Antibody mutations against a Microbacterium protein-L-isoaspartate carboxylmethyltransferase

Target sequence: MPYRTQAVLQDWLDEFRAEGHEIHAHVALQDGSDGRDTGLVIVRLVNATTEMFMQPIAPGDYHWEITLQARPHDSVIAPDQLDELSAELQRAADLCRFLQEKSAQHDREAESERRPSGSS

Starting antibody Fv: VH: QVQLQESGPGLVKPSETLSLTCTVSGGSIGFYSNSWIRQPPGKGLEWIGYILNPRIRDYNPSLKSRVTISVDTAKNQFSLNLNSVTAADTAVYYCARRHYGFNDRGELEHYIDVWGQGTPVTVSS VL: DIVMTQSPLSLPVTPGEPASMSCRSSQSLSASGGIDFFDWYLQKPGQSPQLLIYLAKNRYSGVSDRFSGSGSGTNFTLKISRVEAEDVGVYYCMQDLNWIFTFGPGTKVDIK

Predicted complex (target, then binder):
């Protein structure tokens, strides 16, 4: 099973939103069958048509990366749409940094639990 | 012209696995969210799940424990496996493609634009 | 889960007259920018469903201007200004807010 499960990621996304951040995001199912230890977080954009998703760079890594899926065609948008897209991208970057921070904290807590105090 | 075509057995025994394949022709399977949708006889449409790529997929919560959707980009196909079927799984099964783009006026387009013709599946002993 | 309900479930119509049907969602389908992730589909007898209206109010290419969609948030309406015989079938609303699609139960339109 993924180390950072769909339920864990959903809790983190809910916390991010509770802090007043508006974002159209979804935690995708990931059952670990692809060799990854964390589910995906997908962000829906309304001023661009690329699928945007984020996950840790590698299994066991708490650093996250964002993927903008390749598109077969150009997108042509007006300047006001570009301004709104810039705001959407900023919110996605903020979410990614938040998830990265939560992942680092989660890893430290998991490591402390694996090293019982009795062994010292 | 993009076309979707379902294929697979029309008859499946109870407790076995239903396996269907959707073949995409006239376009690439990539860049689209692809779904399976079913319709029991005389009833409405029920979404089963989607796959965008091997890492991005999700399923209807009521079916999630029995469903796997997979994609083979080399064959331009995506597939449905539904485990432990019962008579309640008798339906016409559709594959469908979701469009996500802008029109030439810059307005967002987001909808299911292509449906397969549907393949009837009966679960019977 | 977002539950979609439709009213009426059965709608007998007279050709040449207007028709109207509604769909309600259990939670708002609006995203930022005022975009409602809500569509209308028509399934004619013996056919696959076909798109009519996307994002609440936009007619799909080739759909007659007799069809119009309206509403936002949790309440949506589809209107046919003048019903024609080819409009017979089942009209489904659908939401796609959270990548988990939900269809309504359908409004069956038949000629009286």
């Amino acid at each position: 099973m993924p180390y950072r499960t769909q339920a864990v990621l959903q809790d983190w996304l809910d916390e991010f939103r509770a802090e007043g951040h508006e974002i159209h995001a979804h935690v995708a199912l990931q059952d670990g069958s692809d060799g990854r230890d964390t589910g995906l977080v997908i962000v829906r954009l309304v001023n661009a048509t690329t699928e945007m998703f984020m996950q840790p760079i590698a299994p066991g890594d708490y650093h996250w990366e964002i993927t903008l899926q390749a598109r077969p065609h150009d997108s042509v948008i007006a300047p006001d749409q570009l301004d709104e897209l810039s705001a959407e991208l900023q919110r996605a970057a903020d979410l990614c940094r938040f998830l990265q921070e939560k992942s680092a904290q989660h890893d430290r807590e998991a490591e402390s639990e694996r090293r019982p105090s009795g062994s010292s | 012209q993009v076309q979707l075509q379902e294929s697979g057995p029309g008859l499946v025994k109870p407790s076995e696995t239903l396996s269907l394949t959707c073949t995409v022709s006239g376009g690439s399977i990539g860049f689209y969210s692809n779904s399976w949708i079913r319709q029991p006889p005389g009833k409405g449409l029920e979404w089963i799940g989607y796959i965008l790529n091997p890492r991005i997929r999700d399923y209807n919560p009521s079916l999630k424990s029995r469903v796997t959707i997979s994609v083979d980009t080399a064959k331009n196909q995506f597939s449905l496996n539904l485990n432990s079927v019962t008579a309640a799984d008798t339906a016409v099964y559709y594959c469908a493609r979701r469009h996500y783009g802008f029109n030439d006026r810059g307005e967002l387009e987001h909808y299911i634009d292509v449906w397969g013709q549907g393949t009837p599946v009966t679960v019977s002993s | 889960d977002i539950v979609m309900t439709q009213s009426p479930l059965s709608l007998p119509v007279t050709p040449g007259e207007p028709a109207s049907m509604s769909c309600r969602s259990s939670q708002s389908l609006s995203a930022s920018g005022g975009i409602d992730f809500f569509d209308w589909y028509l399934q004619k007898p013996g056919q696959s469903p076909q798109l009519l209206i996307y994002l609440a109010k936009n007619r799909y290419s080739g759909v007659s201007d007799r069809f119009s969609g309206s509403g936002s948030g949790t309440n949506f309406t589809l209107k046919i200004s003048r019903v024609e015989a080819e409009d017979v079938g089942v009209y489904y609303c659908m939401q796609d807010l959270n990548w988990i699609f939900t269809f309504g139960p359908g409004t069956k339109v038949d000629i009286k």

The site covers strands around the target's His26 and Ile42, and loop residues including Arg44 to Glu51 and Ala70 to Pro72. Numbering is sequential along each chain. Antibody residues are marked heavy or light, and all others are the target's. Every structure and binding change here is computed, not measured. Each mutant is made from, and compared with, the best design so far.

1. What happens with heavy Asp58 to Asn and heavy Tyr100 to Trp? The CDR-H2 aspartate hydrogen-bonds to His26 and touches Leu29, while the CDR-H3 tyrosine bonds to the Leu45 and Ala48 backbone and meets Thr49 and Glu51. The modelled interaction holds about level, and the starting design stays. Asparagine keeps the His26 bond, and tryptophan's broad contact with the loop may offset the lost tyrosine bonds.

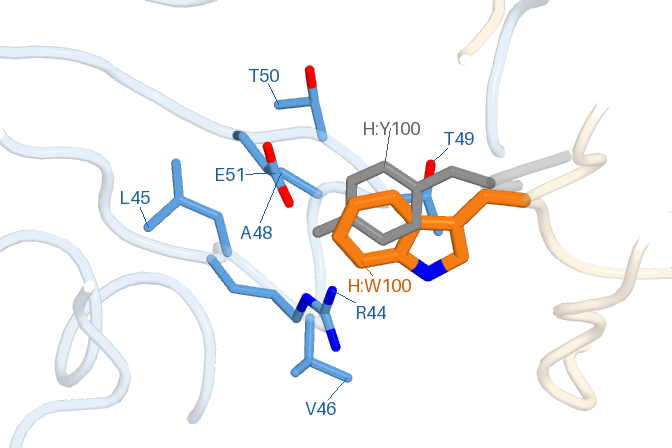
Heavy Tyr100 to Trp beside Leu45, Thr49 and Glu51, with the old side chain gray, the new one orange and target residues blue. Here and below, any dashes link polar atoms that lie close in one sampled model; the text goes by what most predictions agree on, which may be fewer bonds.

2. How do light Ser32 to Asn and light Phe37 to Leu fare? In CDR-L1, the serine grazes Glu22, Val46 and Arg91, and the phenylalanine rests against His24 and Arg44. The modelled interaction gets far weaker. The antibody cannot be placed reliably, so new contacts are unknown. Losing the ring is a plausible cause, though asparagine may contribute.

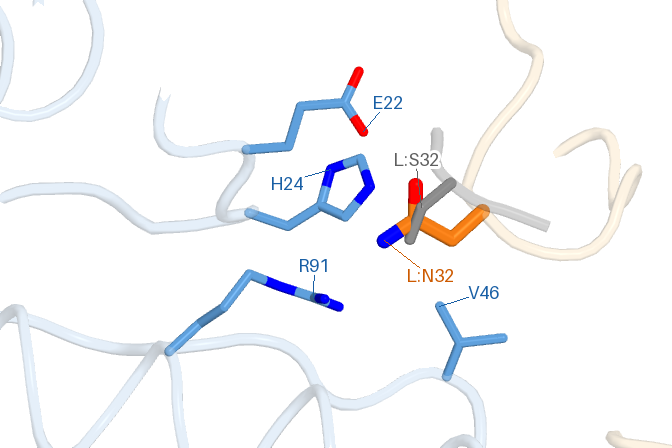
Light Ser32 to Asn near Glu22, Val46 and Arg91.

3. What about heavy Phe31 to Leu with light Trp99 to Glu? The CDR-H1 phenylalanine lies on Ala70, Arg71 and Pro72, and the CDR-L3 tryptophan spans His24 to His26 and Ile42 to Arg44. This mutant weakens the modelled interaction and yields no dependable structure. A charge probably suits the tryptophan's partly nonpolar patch poorly, but two rings are lost at once.

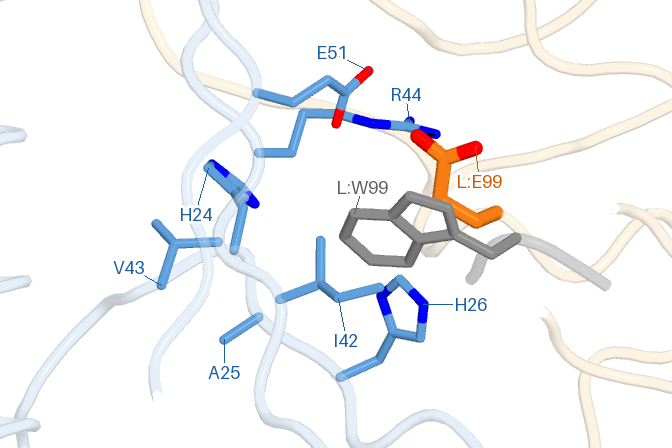
Light Trp99 to Glu among His24, His26, Ile42 and Arg44.

4. What follows from heavy Leu108 to Tyr and light Ile100 to Val? The CDR-H3 leucine contacts Val46, and the CDR-L3 isoleucine only brushes His26. The modelled interaction gets stronger, making this the best design so far. Tyrosine still meets Val46, valine has no lasting target contact, and heavy Tyr100 loses its bonds to the loop backbone. These contacts do not explain the gain.

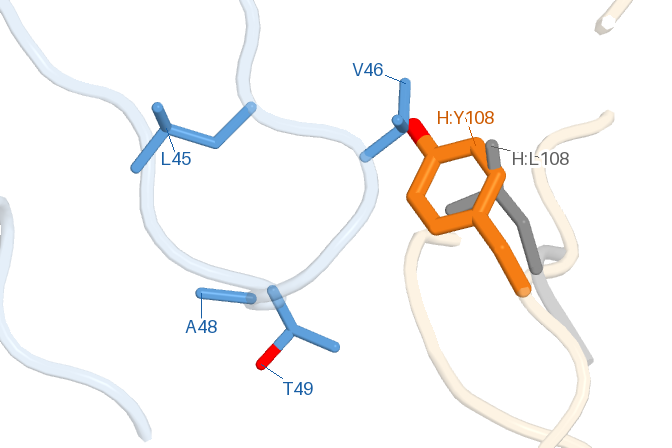
Heavy Leu108 to Tyr near Leu45 and Val46.

5. Do heavy Tyr100 to Gln and light Leu97 to Tyr change anything? The heavy tyrosine now touches and hydrogen-bonds to Glu51, while the CDR-L3 leucine bonds to His24 through its backbone. The result is a stronger modelled interaction, and both mutations carry forward. Glutamine bonds to both Glu51 and the Thr49 backbone, the new tyrosine adds packing against His24, and heavy Asp58 gains a bond to Gln6. The flexible amide seems suited to this polar loop, although either mutation could be responsible.

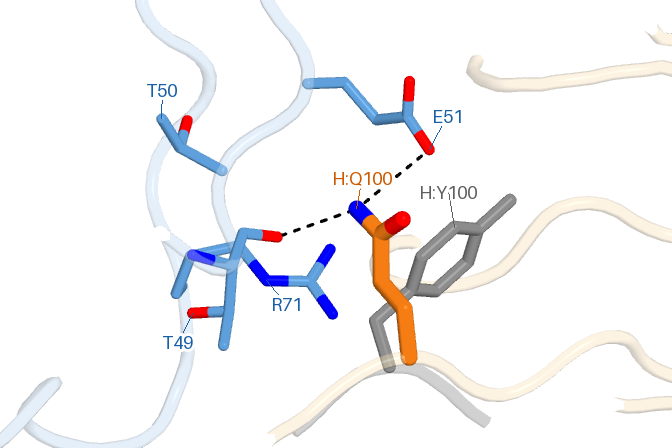
Heavy Tyr100 to Gln beside Thr49 and Glu51.

6. Where do light Asn98 to Arg and light Trp99 to Tyr lead? The asparagine's backbone bonds to His26, and the tryptophan covers the two stretches around His24 and Ile42. The modelled interaction becomes much weaker. Arginine touches His26 without that bond and approaches the like-charged Arg17. Tyrosine keeps Ile42 and Arg44 and bonds to Glu51, but leaves His24 to His26. Repulsion and lost coverage may both matter.

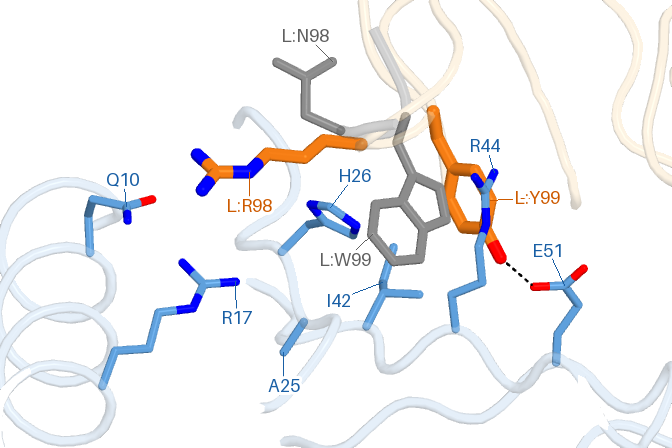
Light Trp99 to Tyr and light Asn98 to Arg near Arg17, His26, Ile42 and Glu51.

7. What comes of heavy Arg57 to Ile and heavy Phe102 to Leu? The CDR-H2 arginine touches Leu29 and pairs with it backbone to backbone, while the CDR-H3 phenylalanine contacts Asn47 to Thr49 and Ile77. Little changes in the modelled interaction, and neither mutation is kept. Isoleucine retains the pairing, which needs no particular side chain. Leucine loses Ile77 but stays on Asn47 and Ala48, and its backbone bonds to Thr49, perhaps compensating.

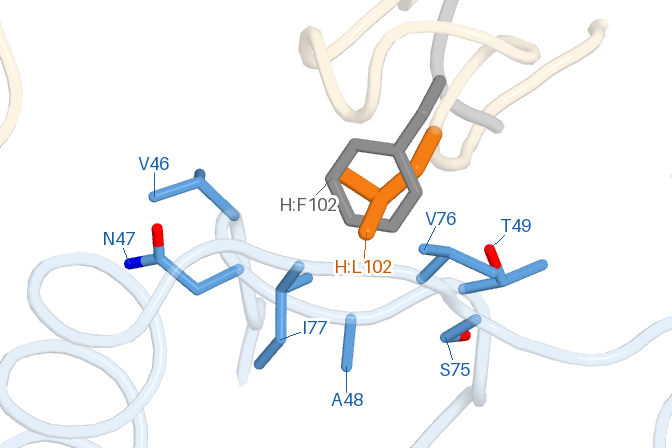
Heavy Phe102 to Leu beside Asn47, Ala48, Thr49 and Ile77.

8. How does heavy Phe31 to Glu do alongside heavy Asp58 to Asn? The phenylalanine covers Ala70 to Pro72, with a backbone bond to Arg71. The aspartate bonds to Gln6 and His26 and touches Ala28. Here the modelled interaction gets weaker. Glutamate keeps only Pro72, and asparagine merely skims His26. Since the same asparagine was tolerated in mutant 1, replacing the ring with a charge is the likelier cause.

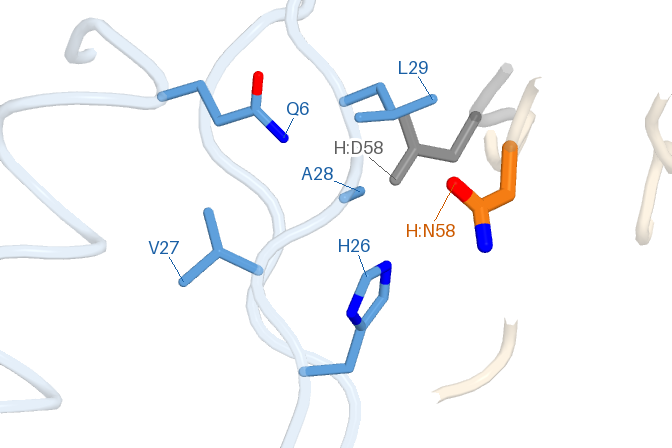
Heavy Asp58 to Asn near Gln6, His26 and Ala28.

9. What if heavy Gln100 to Glu accompanies light Trp99 to Phe? The glutamine bonds to Thr49 and Glu51, and the tryptophan lies across His24 to His26 and Ile42 to Arg44. A weaker modelled interaction results. Glutamate loses both bonds and puts a negative charge beside Glu51, which probably repels it. Phenylalanine gives up Ile42 and Val43, so it may share responsibility.

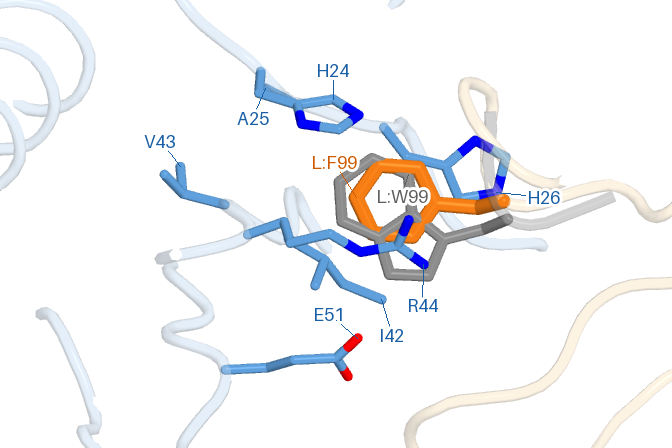
Light Trp99 to Phe among His24, His26, Ile42 and Val43.

10. And if light Trp99 to Phe comes with heavy Asp58 to Asn? The tryptophan starts from the same patch, and the aspartate from Gln6, His26 and Ala28. The modelled interaction is essentially unchanged, so the best design so far stands. Phenylalanine loses only Val43, and asparagine keeps the His26 bond. The smaller ring appears adequate, which points to glutamate as the problem in mutant 9.

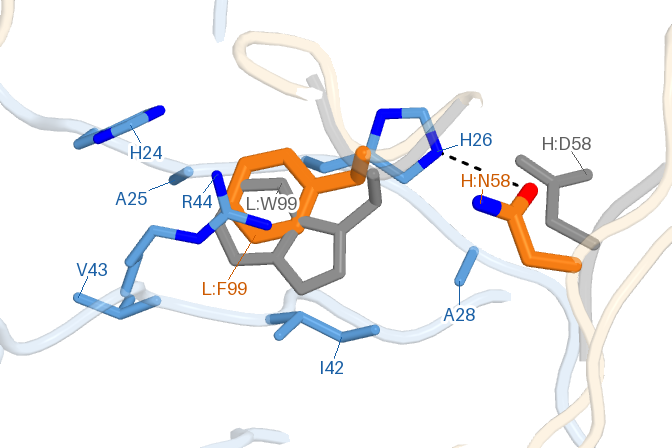
Light Trp99 to Phe and heavy Asp58 to Asn near His24, His26, Ala28 and Ile42.

11. What do heavy Phe31 to Tyr and heavy Arg55 to His do? The phenylalanine sits on Ala70 to Pro72, and the CDR-H2 arginine pairs with Asp31 backbone to backbone. They leave the modelled interaction about the same and are not retained. Both replacements preserve those contacts, probably because tyrosine offers a similar ring and the Asp31 bond uses only main-chain atoms.

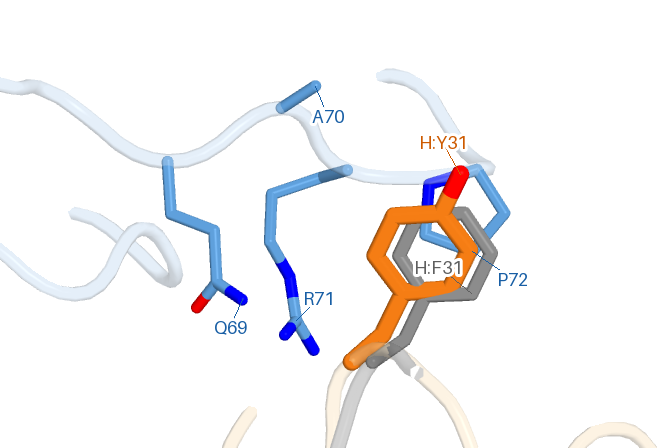
Heavy Phe31 to Tyr beside Ala70, Arg71 and Pro72.

12. What is the effect of heavy Gly101 to Ser and heavy Phe102 to Tyr? The glycine hardly reaches Thr49, while the phenylalanine meets Asn47 to Thr49 and Ile77. The modelled interaction weakens sharply. Serine remains marginal, and tyrosine trades Ala48 for Ser75 and adds bonds to the Val46 and Asn47 backbone. The contacts leave the drop unexplained. CDR-H3 may need glycine's flexibility, or the hydroxyl may be costly to bury.

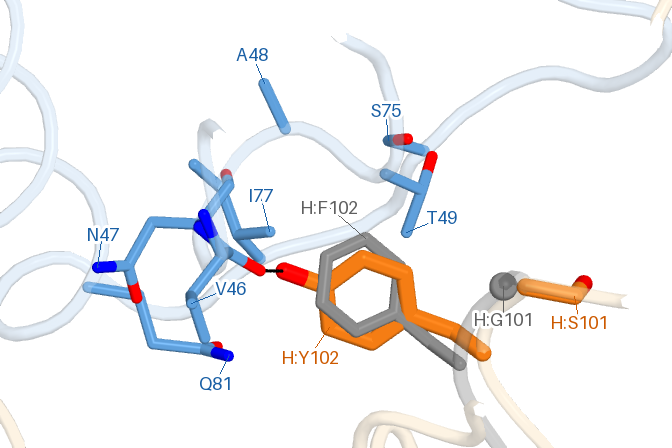
Heavy Phe102 to Tyr and heavy Gly101 to Ser near Val46, Asn47, Thr49 and Ile77.

13. How about heavy Phe31 to Val and heavy Gly101 to Arg? The phenylalanine covers Ala70 to Pro72 and bonds to Arg71 through its backbone, while the glycine just brushes Thr49. This pair makes the modelled interaction weaker. Valine keeps the packing but not the bond. Arginine adds no real contact, and neighboring heavy Gln100 loses both hydrogen bonds. Replacing glycine may distort the loop, though the missing ring could also count.

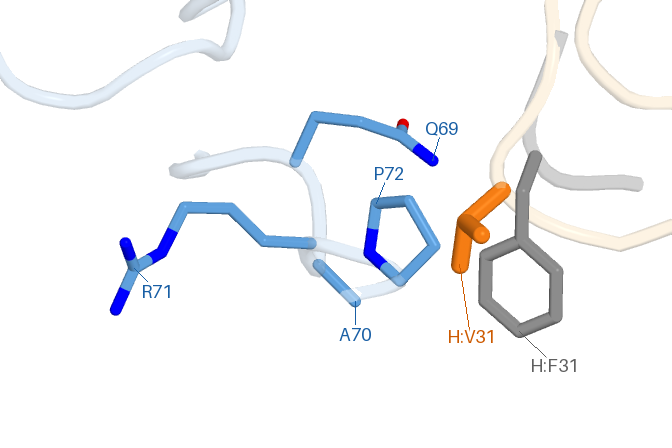
Heavy Phe31 to Val beside Ala70, Arg71 and Pro72.

14. What happens with light Trp99 to Phe and light Phe101 to Tyr? The tryptophan spans His24 to His26 and Ile42 to Arg44, whereas the phenylalanine has no consistent target contact. The modelled interaction stays comparable, and neither mutation is adopted. The new phenylalanine again covers everything except Val43, and tyrosine makes no lasting contact, which likely explains the tolerance.

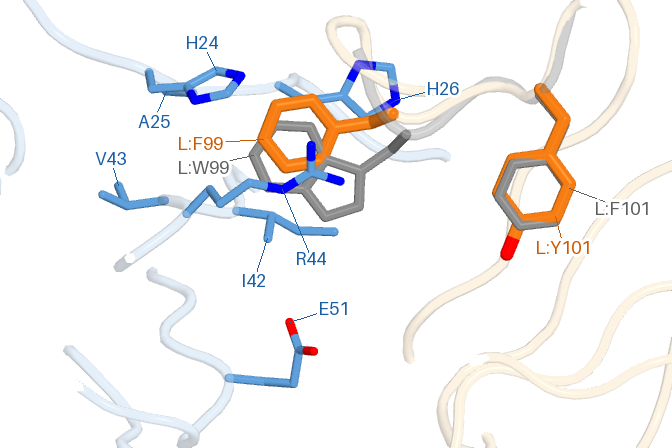
Light Trp99 to Phe among His24, His26, Ile42 and Arg44.

The best design overall is mutant 5, carrying heavy Tyr100 to Gln, heavy Leu108 to Tyr, light Leu97 to Tyr and light Ile100 to Val. Its modelled interaction is far stronger than the starting design's, with moderate confidence in the predicted interface.

Final antibody Fv: VH: QVQLQESGPGLVKPSETLSLTCTVSGGSIGFYSNSWIRQPPGKGLEWIGYILNPRIRDYNPSLKSRVTISVDTAKNQFSLNLNSVTAADTAVYYCARRHQGFNDRGEYEHYIDVWGQGTPVTVSS VL: DIVMTQSPLSLPVTPGEPASMSCRSSQSLSASGGIDFFDWYLQKPGQSPQLLIYLAKNRYSGVSDRFSGSGSGTNFTLKISRVEAEDVGVYYCMQDYNWVFTFGPGTKVDIK

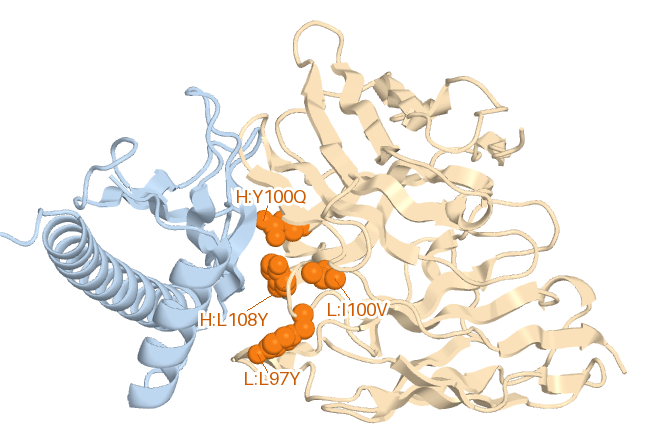
The whole final complex, with the target pale blue, the antibody pale orange and side chains that differ from the start as orange spheres.

What does this target want from a binder? The predictions favor aromatic coverage: Trp or Phe at light 99 across His24 to His26 and Arg44, Phe at light 37 against His24 and Arg44, and Phe or Tyr at heavy 31 on Ala70 to Pro72. They also favor tyrosines at heavy 108 and light 97, a neutral hydrogen-bonding glutamine at heavy 100, glycine at heavy 101, and nonpolar Phe or Leu at heavy 102. Light Asp96 supplies a salt bridge to Arg44, though it was never varied, while heavy 55 and 57 bond through the backbone and appear tolerant.

The predictions argue against a negative charge beside Glu51, a positive one near Arg17, and glutamate in place of the interface rings. Because every mutant changed two residues, these preferences for single positions remain inferences.